Interviewer: The target is the bacterial UPF0102 protein NCTC12388_03338: MTQEKGRVAEEKALAYLTKQRLKLVMKNYHCRFGEIDLIMNDSNYLVFIEVRSRASNQFGGGISSVTYTKRQKILKTAGCFLLEHQKYNQFALRFDVVSIDGKSASISWIKDAFGTDY

The starting binder is a nanobody: QLQLQESGPGLVKPSETLSLTCTVSGGSINSEYAFWGWIRQPPGKGLEWIGDIFNYKYTYYNPSLENRVTISVDTSKNQFSLKLSSVTAADTAVYYCARRELFSGSPVPRRVRGQGTLVTVSS

Predicted starting complex, target first:
């Protein structure tokens, strides 16, 4: 995904999720393990969000296209964030995927798409 | 079943360093998704978070203590430790080691805590 397309997709996801009453905590967080596109607050949840283009994400491929390696990087990167921001220690954690169709701009939001318990 | 056990001297003189070890059994300290931490409860007061270590080397300490605290891991012994320097009577407390799992799908975080050990700072 090009940097311009990635930035556009992230802004669309942010706008969509803000309309769903999530509050922005941070964009484009990174550490040595990787990066997280959006971090948002949903009531008692701290939500780590991966934004994807649908051009690479068919229906069955949406969850499967976030590879095991990518999931592990996201999980470890979230760990860095939580270490630095102790005020979220009492929050439940959730890992969501937002897919955006490059042609129609339709948005698919998969809540709780992965975690360590699976 | 994962269990945590604190060990170390129960009496420490003022200005010295408090040193505690937490031994992990029934599981491995090598979990990449766990926070290993220390909490204390001074007499008659609530729990106070001391600090955590994540992924063997990434630490964050309570800002009120950070100049005096070191948390480290010894993977060969399946242990992690607390050092708190320059102690005073205010550091008298029951000290607990704890694990928090990073990636629970549950709205209630899963935590495992030791039974605690009293450390008294007295001349």
């Amino acid at each position: 995904m090009t940097q311009e397309k990635g930035r556009v997709a992230e802004e669309k996801a942010l706008a969509y999720l803000t309309k769903q009453r999530l509050k922005l905590v941070m964009k484009n967080y990174h550490c040595r393990f990787g990066e997280i596109d959006l971090i948002m607050n949903d009531s008692n949840y701290l939500v780590f969000i991966e934004v994807r283009s649908r051009a690479s994400n068919q229906f069955g491929g949406g969850i499967s296209s976030v590879t095991y390696t990518k999931r592990q990087k996201i999980l470890k990167t979230a760990g860095c964030f939580l270490l630095e921001h102790q005020k979220y220690n009492q929050f439940a954690l959730r890992f969501d995927v937002v897919s955006i169709d490059g042609k129609s701009a339709s948005i698919s939001w998969i809540k709780d798409a992965f975690g360590t318990d699976y | 079943q994962l269990q945590l056990q604190e060990s170390g001297p129960g009496l420490v003189k003022p200005s010295e360093t408090l040193s505690l070890t937490c031994t992990v059994s029934g599981g491995s300290i090598n979990s990449e998704y766990a926070f290993w931490g220390w909490i204390r409860q001074p007499p008659g007061k609530g729990l106070e978070w001391i600090g955590d270590i994540f992924n063997y080397k990434y630490t964050y300490y309570n800002p009120s203590l950070e100049n005096r605290v070191t948390i480290s891991v010894d993977t060969s012994k399946n242990q992690f430790s607390l050092k708190l320097s320059s102690v005073t009577a205010a550091d008298t407390a029951v000290y607990y080691c704890a694990r928090r799992e990073l990636f629970s799908g549950s709205p209630v975080p899963r935590r495992v805590r030791g039974q605690g050990t009293l450390v008294t700072v007295s001349s």

Where do they meet?

Designer: The target offers a helical face bearing L75, K76, G79, C80 and L83, flanked by R32 and F33 on one side and by the L93 strand and T116 loop on the other. The binder's CDR1 and CDR2 loops cover the helix, and CDR3 reaches the strand. Numbering is sequential along each chain, not an antibody scheme. Every structure and outcome here is computed, not measured.

Interviewer: Give a verdict on R to E at binder position 100 with R to S at 111: tighter, looser, or the same?

Designer: Looser, by prediction. Binder R100 hydrogen-bonds to target N89, while R111 only grazes the target. Glutamate cannot donate that bond, which may matter, but the variant has no reliable placement to inspect.

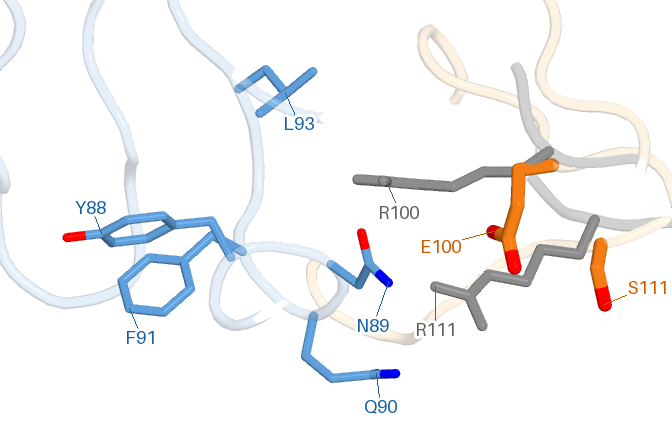
R to E at 100 and R to S at 111, overlaid on the starting pose near target N89 and Q90, with old side chains gray, new ones orange and target residues blue. Each close-up shows one of several predicted models, with close polar atoms joined by dashes; the text counts only contacts that most of the models share.

Interviewer: Do Y to F at 33, Y to L at 60 and S to R at 106 compromise recognition?

Designer: No, predicted recognition improves, and this becomes the incumbent, the design that further changes build on. Without the hydroxyl, binder F33 loses a hydrogen bond to target Q72 but stays against L75 and T116. Binder L60 keeps target L83 and trades Q86 for E84. In CDR3, backbone hydrogen bonds appear from R106 to target L93 and from S104 to target T116. These may outweigh the lost links to target K76 and N89, though no single change can take credit.

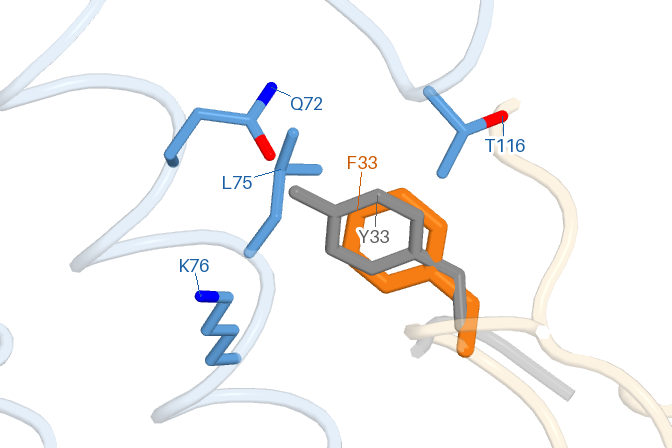
Y to F at 33, beside target Q72, L75, K76 and T116.

Interviewer: Do R to N at 100, G to M at 105 and V to F at 108 do anything to binding at all?

Designer: Yes, they greatly weaken predicted binding, leaving no dependable pose. The incumbent's G105 and V108 bond backbone to backbone with target L93 and N89, respectively. Bulkier side chains may prevent that close approach.

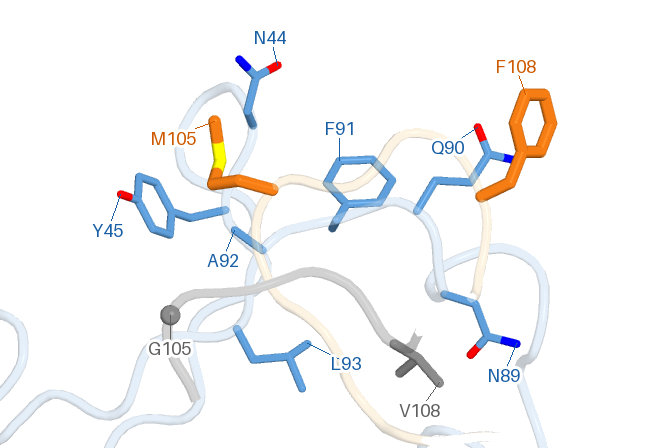
V to F at 108 and G to M at 105, overlaid on the incumbent's pose near target N89 and L93.

Interviewer: Judge D to W at 52, F to D at 54 and F to L at 103: does binding drop?

Designer: Yes, it is predicted to drop sharply, with the placement uncertain. Binder D52 rests on target L83, F54 lies against target F33, K76 and G79, and binder F103 hardly makes contact. Crowding at 52 or burying a charge at 54 could each be costly.

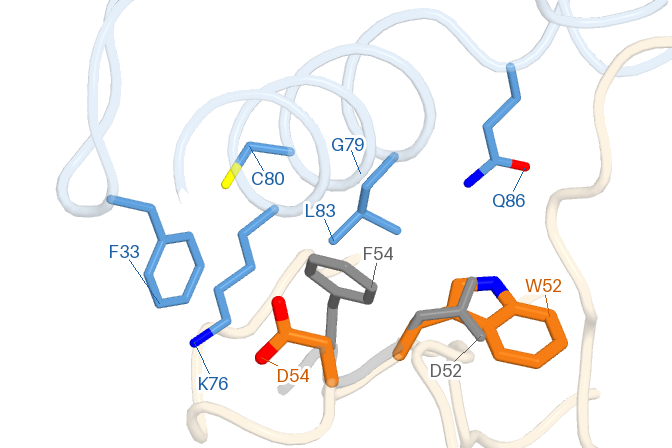
F to D at 54 and D to W at 52, overlaid on the incumbent's pose near target F33, G79 and L83.

Interviewer: How do E to G at 32 and V to N at 108 affect the favorability of binding?

Designer: Computed favorability goes far down, and no trustworthy complex emerges. Binder E32 only brushes the target, whereas V108 sits against target L82 and N89. A polar amide may suit that leucine poorly, and glycine may loosen CDR1.

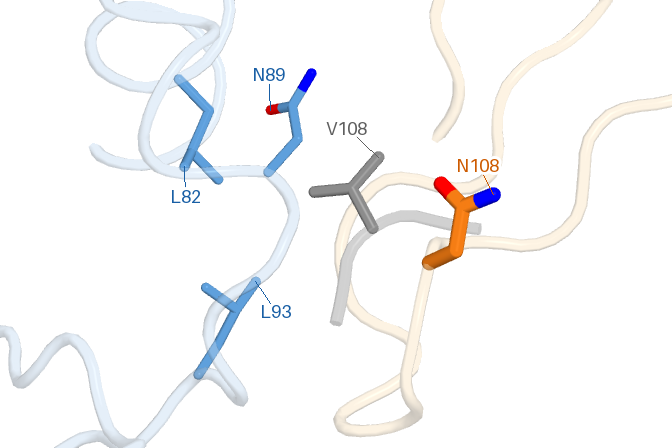
V to N at 108, overlaid on the incumbent's pose near target L82, N89 and L93.

Interviewer: Do E to K at 32, F to S at 54 and G to M at 105 reduce affinity?

Designer: Yes, predicted affinity falls steeply. With the pose unresolved, I can only infer why: serine removes a ring from the helix face, lysine brings like charge near target K76, and methionine may crowd the strand.

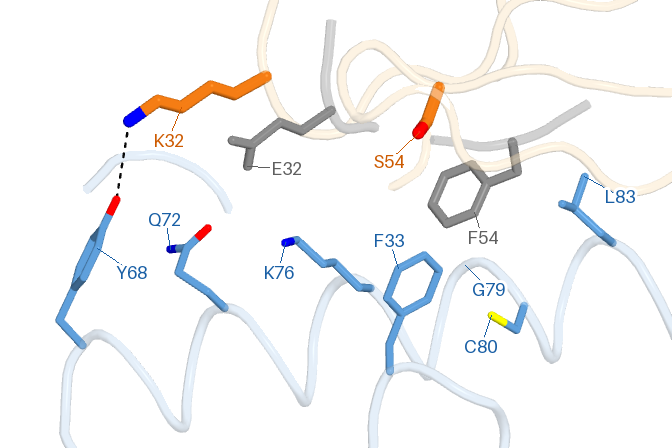
F to S at 54 and E to K at 32, with target F33, Q72, K76 and G79.

Interviewer: S to G at 104 and R to G at 106: tighter, looser, or the same?

Designer: Much looser in the prediction, with no settled placement. Binder S104 touches target F95 and G115 and hydrogen-bonds to T116 through both backbone and hydroxyl. Glycine lacks that hydroxyl, and consecutive glycines from 104 to 106 probably make the loop too flexible.

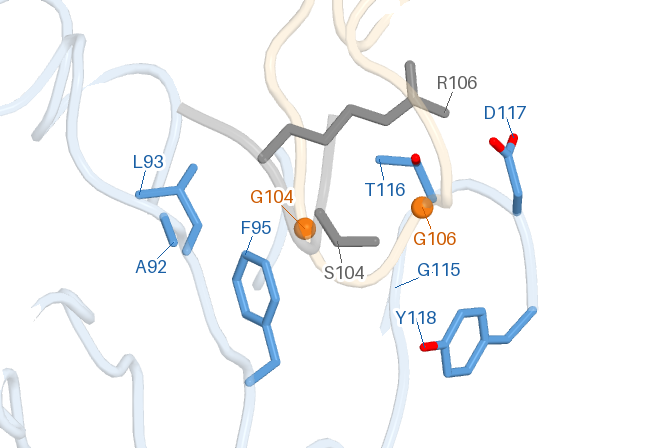
S to G at 104 and R to G at 106, with target L93, F95 and T116.

Interviewer: Do K to D at 57 and F to H at 103 compromise recognition?

Designer: No, modelled recognition improves, and both changes are kept. Binder K57 holds a positive charge beside target R32, whereas D57 forms a salt bridge with it. Position 103 skims target L93 and T116 either way, so turning repulsion into attraction is the likelier explanation, though it is not isolated.

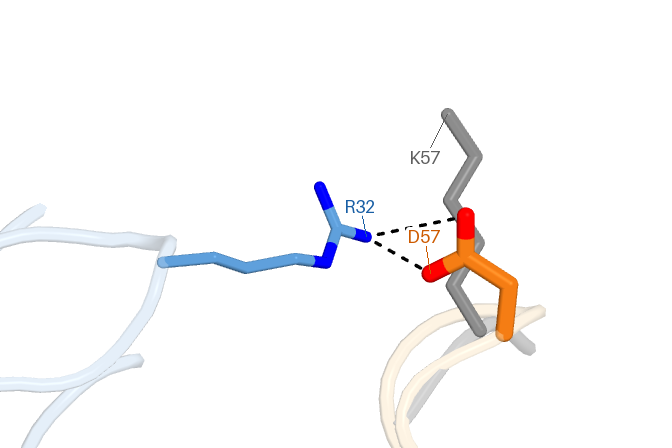
K to D at 57, beside target R32.

Interviewer: Do Y to T at 58 and H to L at 103 do anything to binding?

Designer: Yes, they are predicted to weaken it greatly. Binder Y58 spans target R32, F33, C80 and L83 and hydrogen-bonds to E84. The small threonine offers only a hydrogen bond to target R32. Binder 103 stays marginal, so I suspect the missing ring.

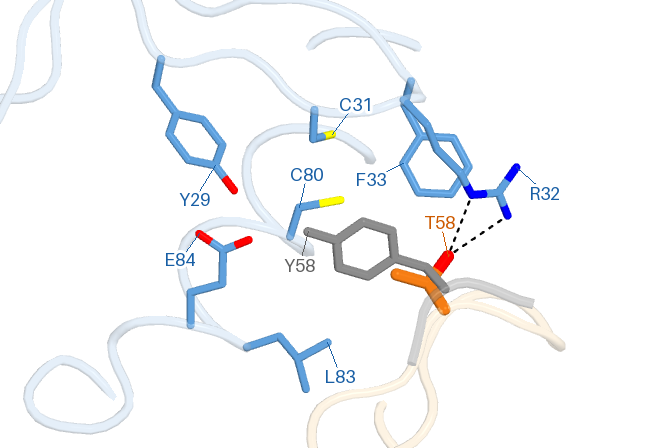
Y to T at 58, with target R32, F33, C80, L83 and E84.

Interviewer: Judge F to L at 33, Y to W at 58 and S to Y at 104: does binding drop?

Designer: Yes, computed binding drops heavily, without a credible pose. Leucine replaces the ring on target L75, tryptophan lacks the hydroxyl that reaches target E84, and tyrosine may be too large beside target T116. Any of these could contribute.

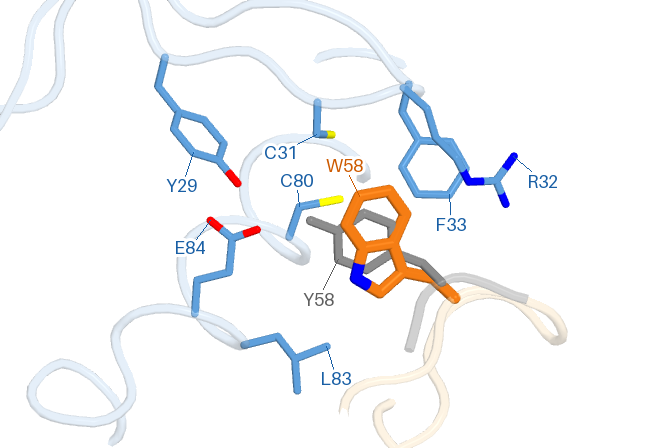
Y to W at 58, with target R32, F33, C80, L83 and E84.

Interviewer: How does favorability respond to F to L at 35 and H to F at 103?

Designer: It goes far down in the prediction. Binder L35 keeps target L83 but loses G79, where the absent side chain leaves room for a flat ring. Binder F103 now presses on target L75, L93, F95 and T116, yet its neighbor S104 loses its packing on target F95 and G115. New contacts may come at the expense of better ones.

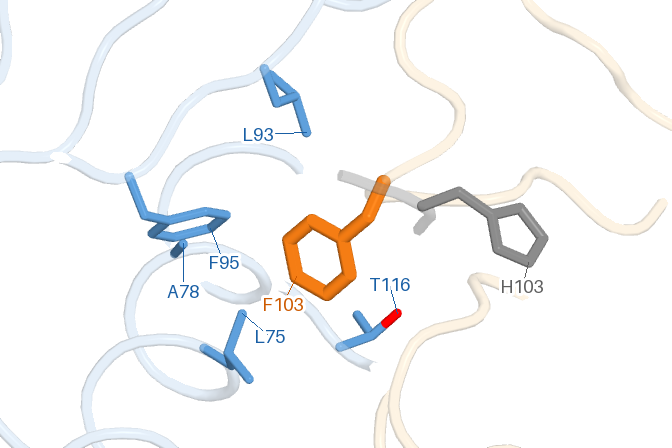
H to F at 103, among target L75, L93, F95 and T116.

Interviewer: Do N to L at 55, L to Y at 60 and R to G at 106 reduce affinity?

Designer: No, expected affinity rises, making this the incumbent. Binder 55 still meets target F33 and K76, and leucine plausibly suits that ring and lysine's hydrocarbon stem better. Binder Y60 keeps target L83 and E84. Binder G106 gives up the backbone bond to target L93, while L102 gains target G79 and T116 and leaves L82. These contributions cannot be separated.

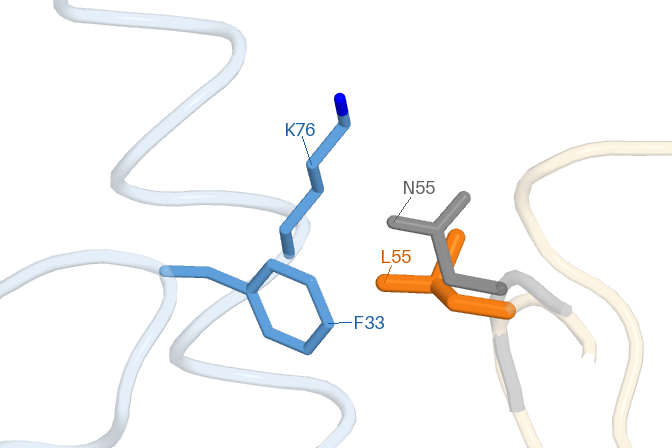
N to L at 55, beside target F33 and K76.

Interviewer: Your verdict on F to D at 54 and L to Y at 102?

Designer: Far looser, as modelled, with no clear docking position. Binder F54 covers target K76 and G79, and L102 nestles among target L75, G79, L93 and T116. These largely nonpolar spots may tolerate neither a charge at 54 nor a bigger, polar-tipped ring at 102.

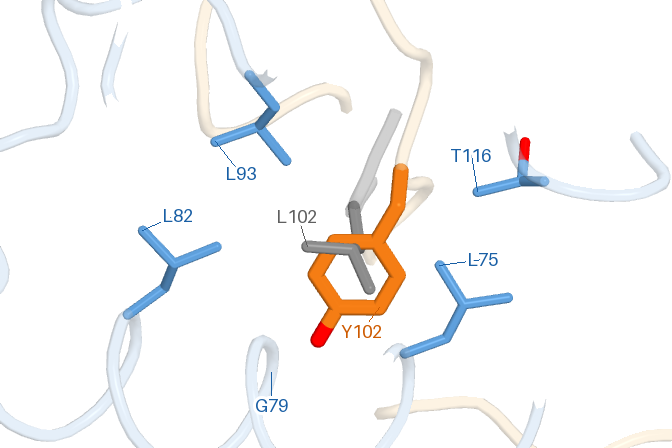
L to Y at 102, overlaid on the incumbent's pose near target L75, G79, L93 and T116.

Interviewer: Do L to M at 55 and R to T at 100 compromise recognition?

Designer: Yes, predicted recognition suffers. Methionine keeps leucine's partners, but the shorter T100 loses the incumbent's hydrogen bond to target N89. Binder L102 also comes away from target G79, L93 and T116, so arginine may help seat CDR3.

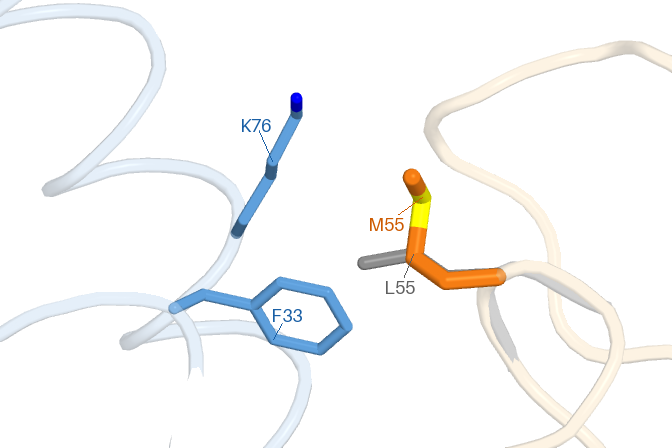
L to M at 55, beside target F33 and K76.

Interviewer: Do F to I at 33, D to L at 52 and Y to V at 58 affect binding at all?

Designer: Yes, computed binding weakens greatly. Binder I33 keeps target L75 but loses Q72 and K76, and binder V58 loses target C80 and the bond to E84. Position 52 still touches target L83. The branched side chains seem to lack the rings' reach.

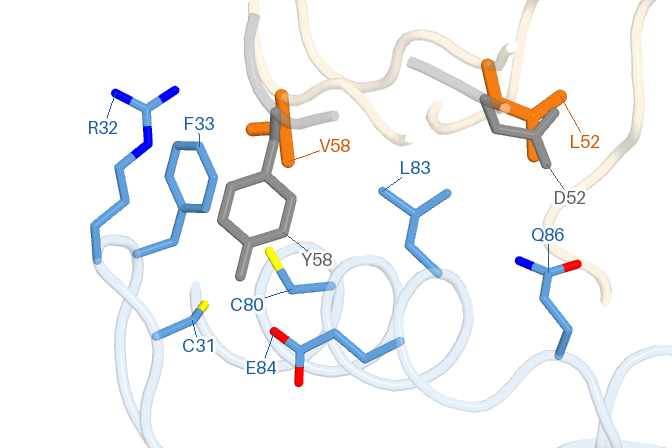
Y to V at 58 and D to L at 52, with target F33, C80, L83 and E84.

Interviewer: Judge F to V at 33 with Y to N at 58: does binding drop?

Designer: Yes, the predicted drop is large. Binder V33 retains only target L75, N58 merely grazes the surface, and binder D52 slips off target L83. Again, smaller residues appear to leave the helix poorly covered.

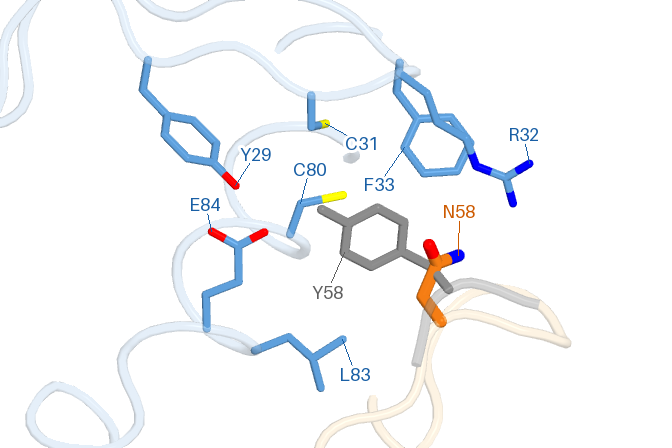
Y to N at 58, with target R32, F33, C80, L83 and E84.

Interviewer: How do D to N at 52, Y to H at 58 and S to L at 104 affect favorability?

Designer: It is computed to fall a long way. Binder N52 scarcely reaches target L83. Binder H58 holds target C80 and L83 but loses F33 and E84, and binder L104 forfeits serine's hydrogen bonds to target T116. A salt bridge from binder E32 to target K76 returns, apparently without compensating.

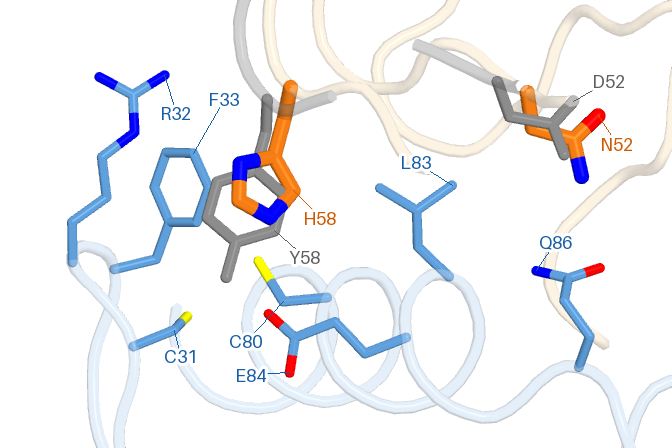
Y to H at 58 and D to N at 52, with target F33, C80, L83 and E84.

Interviewer: Do Y to I at 60, L to D at 102 and G to N at 105 reduce affinity?

Designer: Yes, predicted affinity decreases sharply, and the binding geometry is uncertain. My main suspect is the charge placed between target L75 and L93, though removing the ring on target L83 or enlarging the glycine beside the strand could also hurt.

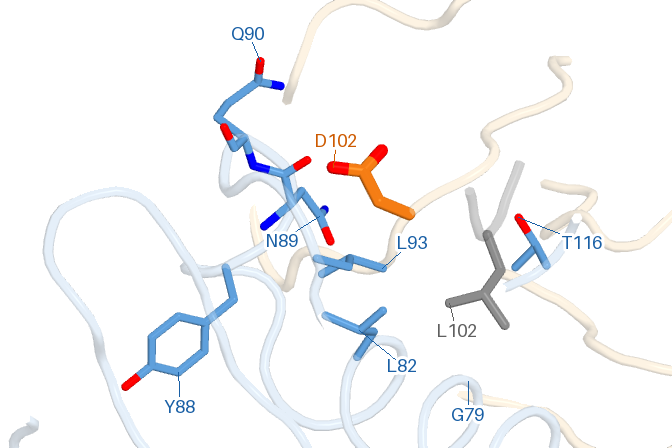
L to D at 102, overlaid on the incumbent's pose near target G79, L82, L93 and T116.

Interviewer: Which design comes out best overall?

Designer: The incumbent carrying F33, L55, D57, H103 and G106, with tyrosine restored at 60: QLQLQESGPGLVKPSETLSLTCTVSGGSINSEFAFWGWIRQPPGKGLEWIGDIFLYDYTYYNPSLENRVTISVDTSKNQFSLKLSSVTAADTAVYYCARRELHSGGPVPRRVRGQGTLVTVSS

It is predicted to bind far better than the start, with moderate confidence in its interface.

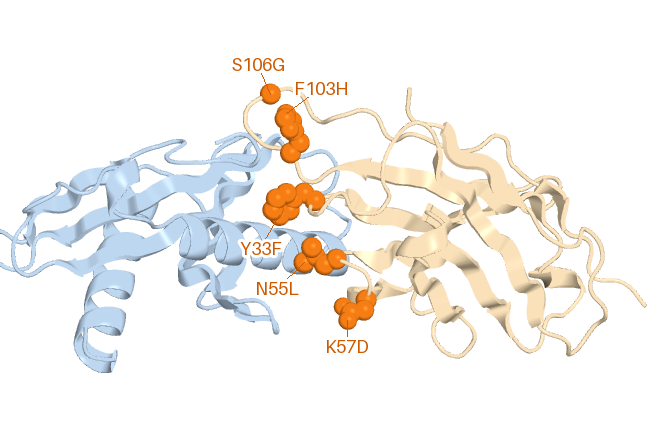
The whole final complex, with the target pale blue, the binder pale orange and side chains that differ from the start as orange spheres.

Interviewer: So what does this target want from a binder?

Designer: The predictions favor aromatic cover for the helix: phenylalanines at binder 33, 35 and 54, and tyrosine at 58 reaching target E84. They favor leucine at 55 against target F33 and aspartate at 57 opposite target R32. In CDR3 they favor arginine at 100 for target N89, leucine at 102 between helix and strand, serine at 104 for target T116, glycine at 105 and valine at 108. Positions 60 and 106 look more permissive.

They disfavor shrinking those rings, putting charge at 54 or 102, and adding bulk at 104 or 105. Since the changes all come in groups, each preference remains an inference.